Interface edits in a nanobody directed at a Clp protease subunit

The target is the proteolytic subunit of the ATP-dependent Clp protease from a Parcubacteria group bacterium, possibly a single domain of it. The binder is a 119-residue nanobody (VHH), and each chain is numbered sequentially, without an antibody numbering scheme.

Target sequence: MTQDQAIALSQNRLSISGEVTTETHAYVSSAIWNLLIRGSPPITIYITSKGGNVTAGLDIFDLLRFYVGHKIGIVNGIANSISGVILQACDWRTATPHSRILVHHITSTAFRLDVARDPMMLADYINSMEADQKKLDEILVNRTGRSHEEIRKMCELDCQLPVGDALSLGLLDQVIVKEEDIRDPSRV

Starting nanobody: QVKLQESGGGLVQPGGSLRLSCASSVPLLSVAAVGWYRQAPGKQRELVAGIIGLDKTEYADSVKGRFTISRDDAKNTVFLQMNSLTTEDTAVYYCNAARRYDGKKYDYWGQGTQVTVSS

Backbone model:
């Protein structure tokens, strides 16, 4: 955990910045344990991320859903791919006006040649990607109330959504200019 | 409890103009869509104009070019500028907001404001 992360954590704030990795998951895990010991206070989670490792992101999603304290998510800049899904673990999901939310189908990166040449290895790889995509789609369906077909159509053409579109689709609860503008119903 | 309060209705002559206002008790920046509907006597309620998300506008064919929907997010207020009014525009005008929260869609309606176009 960096010094800046530790200072933010002392103020009940987490930051998911840059690529989502196993180190990102370790940071969130350590932070959640600290917060649980402190009585599970309400927290704010800042997200600025182009995505990354799907398994690490799903593990982060599960940790955040496990945490019983209230979670406000704030996107600044971009929440791409798995980081857009991590936002869905938050109870109140917000973004700054020029932010973009991208949720899309898992894309293949470069295959190792041994995987591409072995039909069994290739099939296993594709099946794993399809299973992960199903998990991500289910999260989006549950949080938006949209059908699987609507979510798929949203992702096929251009998944990078300006905040107005994300708001209308149910991926965000509020667009904010300042943090003090948050109007979370649970804090009334 | 989203509360919507319309104002600006009244009696106007054909060819005249009116501006309707709808004040919202919650930030418009937390609402998935806002719009104006109208219901004339003996007819079904119909969409007049809407804003989806922050900026995607939609108009009924019968009002295109005459009516303009707008919003002021700082004042949490939606407007309907109505120009070149005809007797066919006589109706009760309702403000609507659609909110998406926790996987569900909620629709909220104002009480309506009467617009009467008569010579």
């Amino acid at each position: 955990m960096t010094q800046d992360q530790a200072i933010a954590l002392s103020q009940n704030r987490l930051s998911i910045s840059g690529e989502v990795t196993t180190e990102t998951h370790a940071y969130v895990s350590s932070a959640i344990w600290n917060l649980l010991i402190r009585g599970s206070p309400p927290i704010t989670i800042y997200i600025t991320s182009k995505g990354g490792n799907v398994t690490a992101g799903l593990d982060i999603f599960d940790l955040l859903r496990f945490y019983v304290g209230h979670k406000i998510g704030i996107v600044n800049g971009i929440a791409n791919s798995i980081s857009g899904v991590i936002l869905q673990a938050c109870d109140w999901r917000t973004a700054t006006p020029h932010s973009r939310i991208l949720v899309h189908h898992i894309t293949s990166t470069a295959f190792r040649l041994d995987v591409a040449r072995d039909p069994m290895m290739l099939a296993d790889y594709i099946n794993s990607m399809e299973a992960d995509q199903k998990k991500l789609d289910e999260i989006l369906v549950n949080r938006t109330g949209r059908s699987h077909e609507e979510i798929r159509k949203m992702c096929e053409l251009d998944c990078q959504l300006p905040v107005g579109d994300a708001l209308s689709l149910g991926l965000l609860d509020q667009v904010i200019v300042k943090e003090e503008d948050i109007r979370d119903p649970s804090r009334v | 409890q989203v509360k919507l309060q319309e104002s600006g209705g009244g009696l106007v002559q054909p060819g005249g103009s009116l501006r309707l206002s709808c004040a919202s008790s919650v930030p418009l920046l937390s609402v998935a869509a806002v719009g104006w509907y109208r219901q004339a006597p003996g007819k079904q309620r119909e969409l007049v104009a809407g804003i989806i998300g922050l900026d995607k506008t939609e108009y009924a064919d019968s009002v295109k070019g005459r009516f303009t929907i707008s919003r002021d997010d700082a004042k949490n207020t939606v407007f309907l500028q109505m120009n070149s009014l005809t007797t066919e525009d006589t109706a009760v005008y309702y403000c609507n907001a659609a909110r998406r929260y926790d996987g569900k869609k909620y629709d909220y309606w104002g009480q309506g404001t009467q617009v009467t176009v008569s010579s």

The target site comprises helical residues (Arg143, Thr144 and much of Val163 to Leu169), strand residues (Trp92, Arg93, Gln174, Val175) and neighboring loops. Every structure and every effect on binding described here comes from a prediction model, and none is measured.

In the starting design, CDR1 residues Pro27, Leu29, Ser30 and Ala32 rest against target Arg183, Val175, Gln174 and Ser168, respectively, and Leu29 also hydrogen-bonds to Val175 backbone to backbone. In CDR2, Leu54 contacts target Gly164, and Lys56 forms a salt bridge with Asp165. In CDR3, Arg100 hydrogen-bonds to the target's Ser168 backbone and lies by Gly170 and the like-charged Arg146. Binder Tyr101 leans on target Trp92, and binder Gly103 shares a backbone hydrogen bond with Arg143. Each round edits the running best, initially this design, and is compared with it.

1. Threonine in place of Tyr101 scores level with the running best. This CDR3 position exchanges ring contact with target Trp92 for a hydrogen bond to Asp173, while binder Arg100 loses its bond to the Ser168 backbone. The gain and losses appear to cancel, and the edit is not kept.

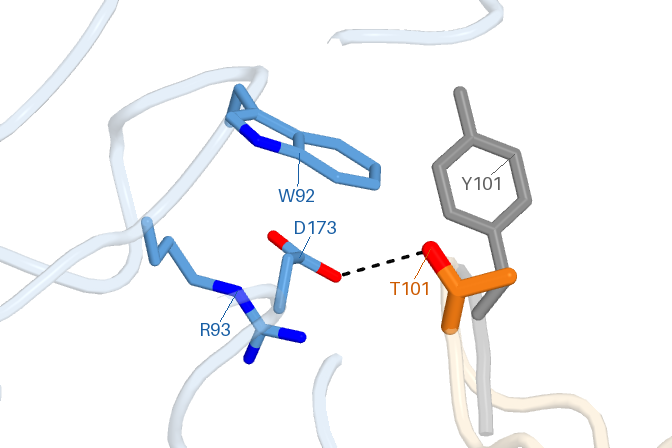
Threonine in place of Tyr101 near target Trp92, Arg93 and Asp173, with the old side chain gray, the new one orange and target residues blue. Throughout, dashed lines are the polar contacts of just the one model drawn; the description keeps to bonds found in a majority of the models.

2. Valine in place of Leu29 scores far below the running best. The model cannot place the variant with confidence, and the edit is dropped. Leucine both pairs its backbone with target Val175 and lies against that residue, so the shorter valine may be unable to do both at once.

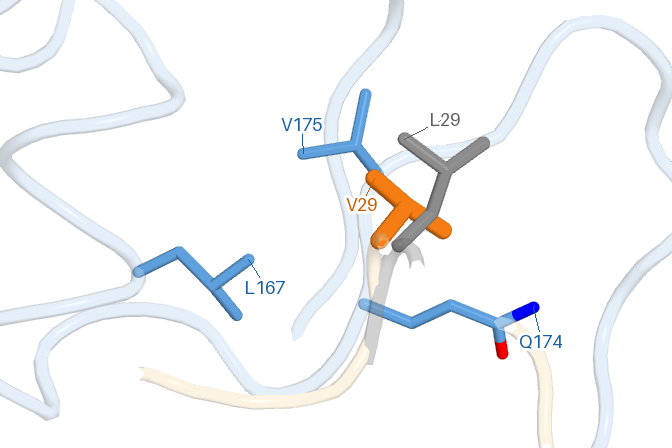
Valine in place of Leu29, overlaid on the earlier pose, with target Leu167, Gln174 and Val175.

3. Threonine in place of Ser30, with tryptophan in place of Tyr101, is strongly disfavored by the calculation. No reliable complex emerges, and neither edit is kept. Both add bulk at existing contacts, with target Gln174 and Trp92 respectively, so crowding at either is plausible.

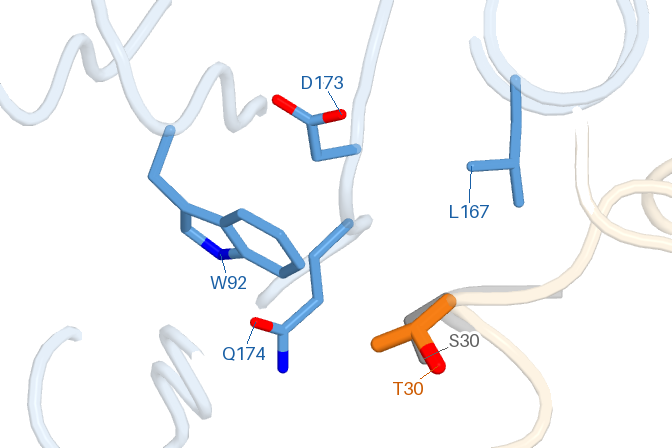
Threonine in place of Ser30, overlaid on the earlier pose, with target Trp92, Leu167, Asp173 and Gln174.

4. Alanine in place of Gly53, with glutamine in place of Asp102, is predicted to strengthen binding. In CDR2, glycine only grazes target Gly164 and Ser168, whereas alanine sits against Gly164 and hydrogen-bonds to Ser168 through its backbone. In CDR3, Asp102 brushes target Arg143, and glutamine finds no lasting partner. Elsewhere, binder Leu54 gains contact with target Leu167, Tyr101 with Pro185, and Arg100 hydrogen-bonds to the Thr144 backbone. A methyl group filling a small gap beside the helix could explain the gain, but the edits are not tested separately. Both enter the running best.

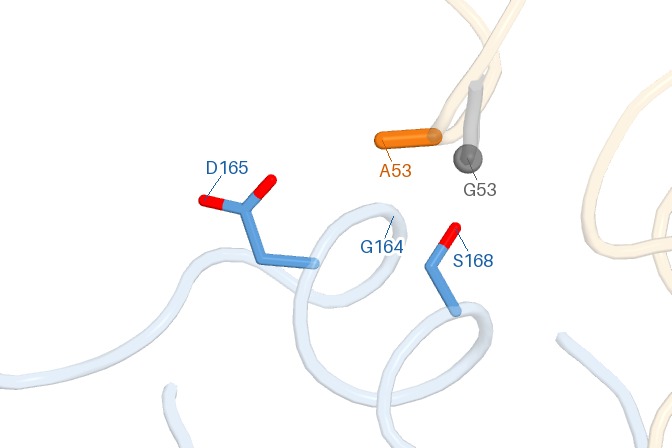
Alanine in place of Gly53, with target Gly164, Asp165 and Ser168.

5. Methionine in place of Tyr101, with serine in place of Gly103, scores far below the running best. The binder's position becomes uncertain, and the pair is discarded. Methionine removes the ring lying against target Trp92 and Pro185. Gly103 now only skims target Asn142 to Gly145, but its lack of a side chain may let the loop turn there.

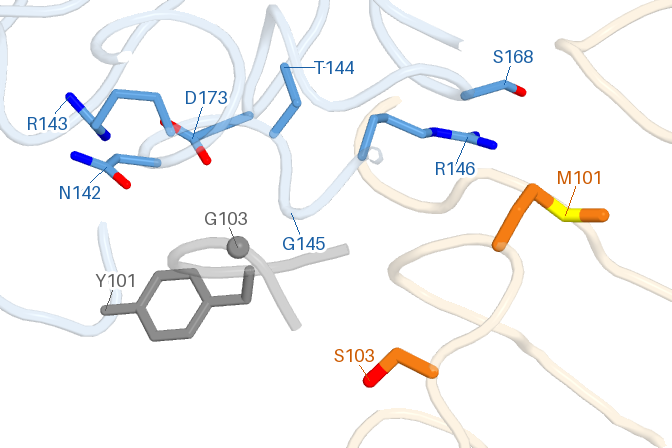
Methionine in place of Tyr101 and serine in place of Gly103, overlaid on the earlier pose, near target Asn142 to Arg146, Ser168 and Asp173.

6. Isoleucine in place of Leu29, with aspartate in place of Gly103, is predicted to weaken binding greatly. The model finds no dependable arrangement, and neither is retained. Isoleucine matches leucine in size but, like valine, branches next to the backbone, which may spoil the fit against target Val175. Aspartate adds bulk and charge beside the target's Arg143 region and could equally be responsible.

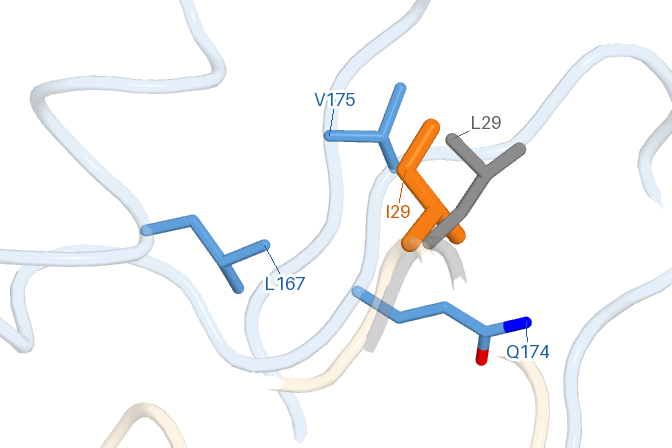
Isoleucine in place of Leu29, overlaid on the earlier pose, with target Leu167, Gln174 and Val175.

7. Glutamate in place of Lys56 scores below the running best. The CDR2 salt bridge with target Asp165 gives way to two negative charges close together. Attraction turning into repulsion is the likely cause, and lysine stays.

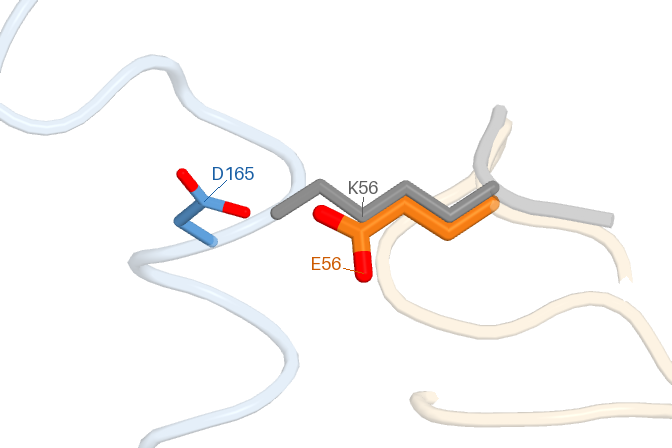
Glutamate in place of Lys56, with target Asp165.

8. Tyrosine in place of Leu29, with arginine in place of both Tyr101 and Gly103, is heavily disfavored by the calculation. No trustworthy placement results, and all are dropped. Tyrosine may be too large beside target Val175, while the arginines bring positive charge toward a surface already bearing Arg143 and Arg146.

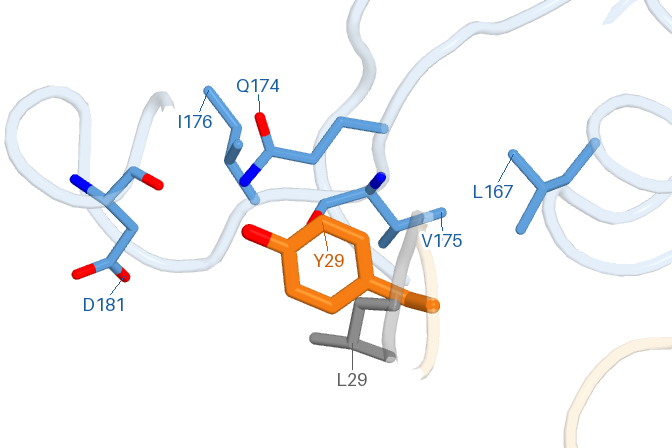
Tyrosine in place of Leu29, overlaid on the earlier pose, with target Leu167, Gln174, Val175, Ile176 and Asp181.

9. Isoleucine in place of Ser30, with valine in place of Ala53, scores far below the running best. The complex is poorly defined, and the pair is set aside. Each puts a branched side chain where a small one meets the target, at Gln174 and at Gly164 and Ser168 respectively, and either may lack room.

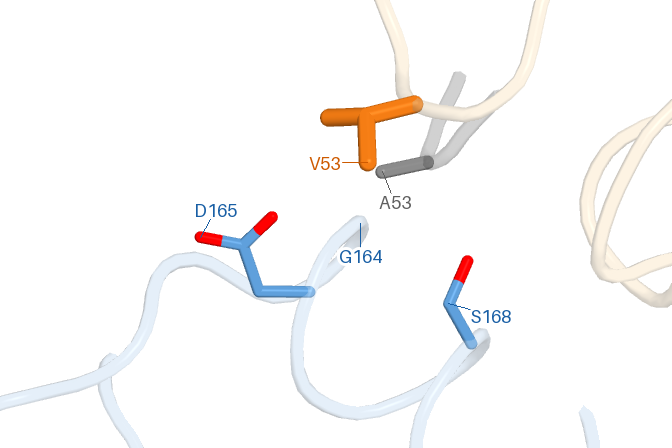
Valine in place of Ala53, overlaid on the earlier pose, with target Gly164, Asp165 and Ser168.

10. Lysine in place of Leu54, with phenylalanine in place of Gly103, is predicted to weaken binding sharply. The model settles on no clear docking, and neither is kept. Leu54 covers a nonpolar patch of target Gly164, Leu167 and Val175, where a charge would probably be costly to bury. Phenylalanine may also crowd the target's Asn142 to Gly145 segment.

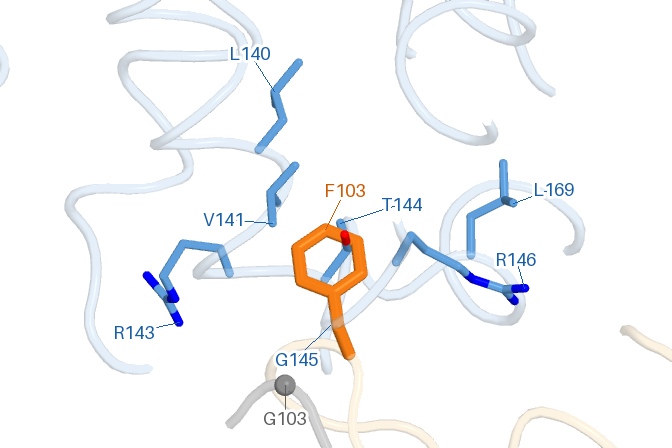
Phenylalanine in place of Gly103, overlaid on the earlier pose, near target Arg143 to Arg146 and Leu169.

11. Phenylalanine in place of Tyr101 leaves predicted binding essentially unchanged. The ring still meets target Trp92 and Pro185, although binder Ala32 loses its contact with Ser168. The tyrosine hydroxyl therefore seems to contribute little, and the running best stands.

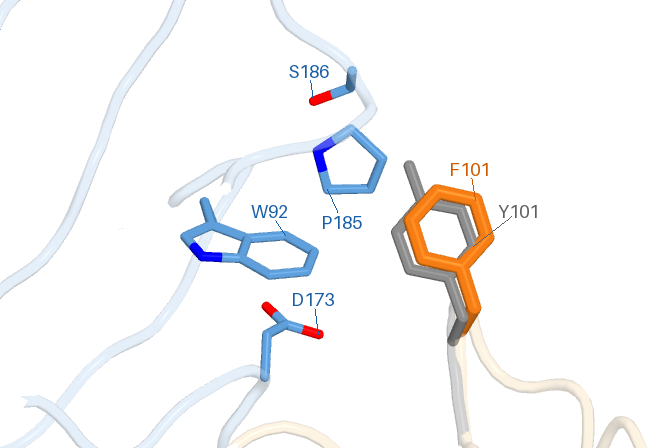
Phenylalanine in place of Tyr101, with target Trp92, Asp173, Pro185 and Ser186.

12. Methionine in place of Val31 is favored by the calculation. Both side chains make only glancing contact with target Leu167, so the contacts do not explain the gain. This CDR1 edit joins the running best.

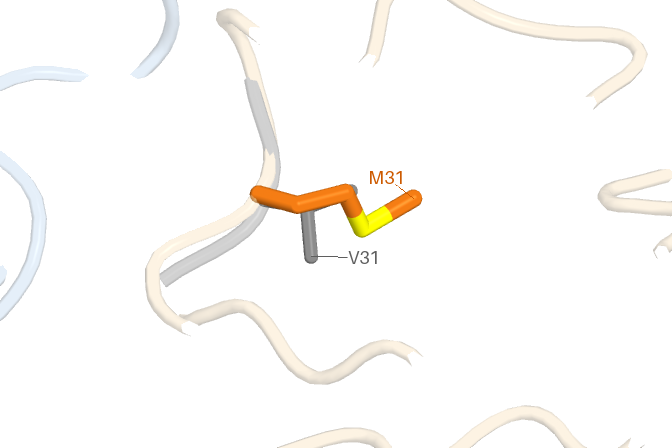
Methionine in place of Val31, with no target residue near enough to be drawn.

13. Leucine in place of Ala53, glutamate in place of Leu54 and glutamine in place of Tyr101 together score far below the running best. The binder cannot be placed reliably, and none is retained. Leucine may overfill the space at target Gly164, and glutamate brings charge to the nonpolar patch near acidic Asp165. Glutamine also gives up the ring contact with Trp92 and Pro185.

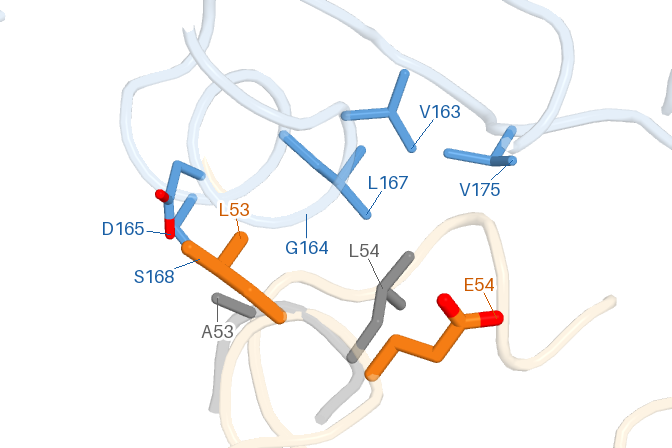
Glutamate in place of Leu54 and leucine in place of Ala53, overlaid on the earlier pose, near target Val163 to Asp165, Leu167, Ser168 and Val175.

14. Isoleucine in place of Ser30, with leucine in place of Ala32, is strongly disfavored by the calculation. No convincing complex forms, and both are dropped. Ala32 at this stage touches target Ser168 and hydrogen-bonds to it through its backbone, while Ser30 adjoins Gln174. Larger side chains may push CDR1 away from these close contacts.

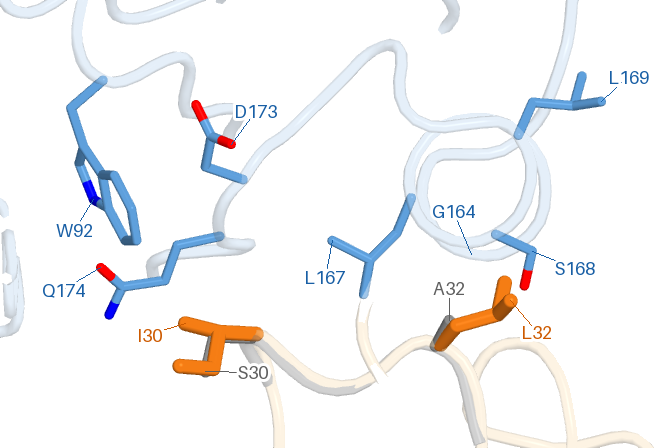
Isoleucine in place of Ser30 and leucine in place of Ala32, overlaid on the earlier pose, near target Trp92, Leu167, Ser168 and Gln174.

15. Proline in place of Ala53 is predicted to weaken binding severely. The docking becomes uncertain, and alanine stays. Proline adds a ring and restricts the backbone where CDR2 meets target Gly164. Together with the valine and leucine variants, this suggests a tight space that admits little more than a methyl group.

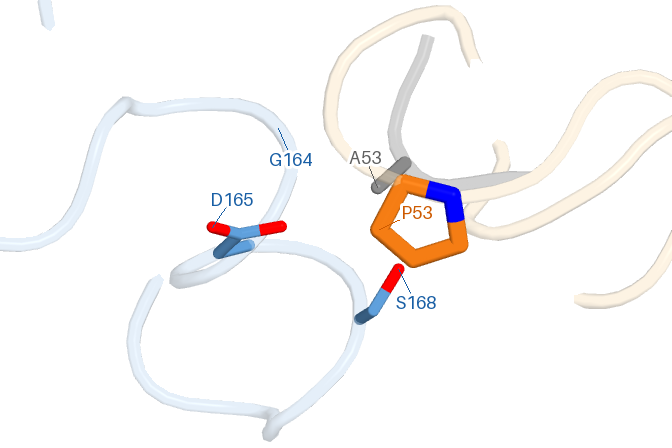
Proline in place of Ala53, overlaid on the earlier pose, with target Gly164, Asp165 and Ser168.

16. Valine in place of Leu29, histidine in place of Ser30 and arginine in place of Tyr101 together score far below the running best. The model gives no secure placement, and all are discarded. Valine opposite target Val175 causes a large drop by itself in round 2, so little can be concluded about histidine at Gln174 or arginine at Trp92.

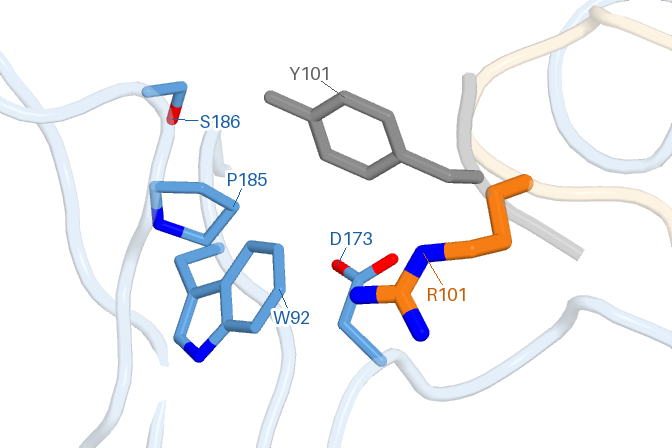
Arginine in place of Tyr101, with target Trp92, Asp173, Pro185 and Ser186.

17. Proline in place of Ala32, glutamate in place of Ala98 and threonine in place of Tyr101 together score above the running best. Proline gives up alanine's backbone hydrogen bond to target Ser168 but rests against both Ser168 and Leu167. Position 98, in CDR3, makes no persistent target contact before or after. Threonine trades Trp92 and Pro185 for a hydrogen bond to Asp173. Binder Gln102 now hydrogen-bonds to target Arg143 and the Asp91 backbone, Ala53 gains contact with Asp165, and Leu54 loses Val175. The smaller threonine may let CDR3 settle into this polar network, but it brings no gain alone in round 1, and no single edit can be credited. All three are carried forward.

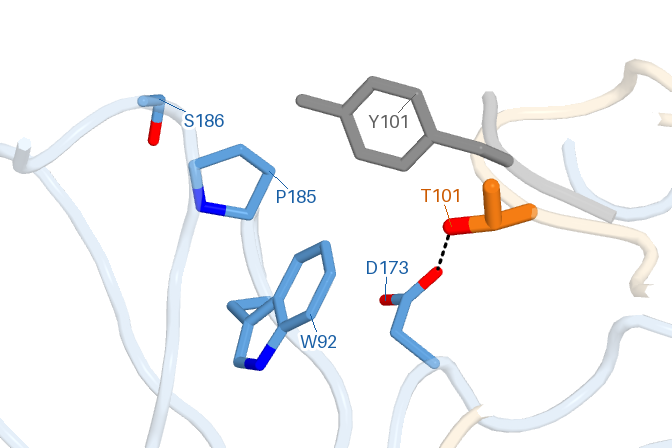
Threonine in place of Tyr101, with target Trp92, Asp173, Pro185 and Ser186.

The round 17 design is the best overall. It carries Met31, Pro32, Ala53, Glu98, Thr101 and Gln102, scores far above the starting design, and has a confidently predicted interface.

Final nanobody: QVKLQESGGGLVQPGGSLRLSCASSVPLLSMPAVGWYRQAPGKQRELVAGIIALDKTEYADSVKGRFTISRDDAKNTVFLQMNSLTTEDTAVYYCNAERRTQGKKYDYWGQGTQVTVSS

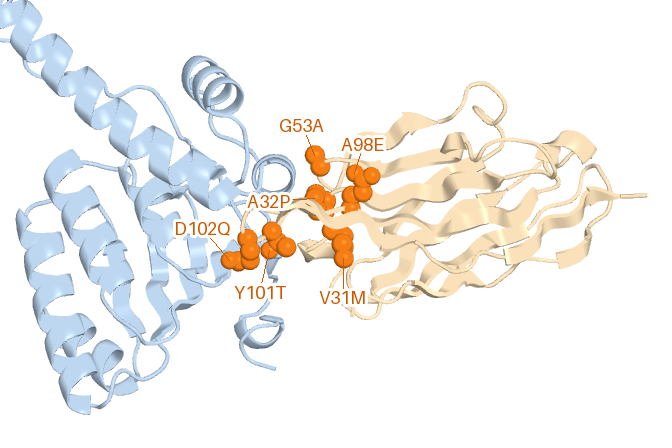
The whole final complex, with the target pale blue, the binder pale orange and side chains that differ from the start as orange spheres.

For this target, the predictions favor a close fit along the Gly164 to Ser168 helix and the Gln174 to Val175 strand. In CDR1, they favor leucine at binder position 29 against target Val175, with Pro27 by Arg183, a small serine at 30 by Gln174, and compact alanine or proline at 32 by Ser168. Methionine at 31 is favored for reasons the contacts leave open. In CDR2, they favor alanine at 53 and nonpolar leucine at 54 against the helix, and positively charged lysine at 56 opposite Asp165.

In CDR3, position 101 accepts either a tyrosine or phenylalanine ring against target Trp92 or a threonine bonded to Asp173. The top-scoring design combines that threonine with Gln102 bonded to target Asp91, Arg143 and Asp173, Arg100 bonded to the Thr144 backbone, and Gly103 paired with the Arg143 backbone.

Single edits argue against valine at 29, proline at 53 and a negative charge at 56. The predictions also disfavor larger residues at 30, 53 and 103, leucine at 32 and charge at 54, though that evidence comes from combined edits and is less certain.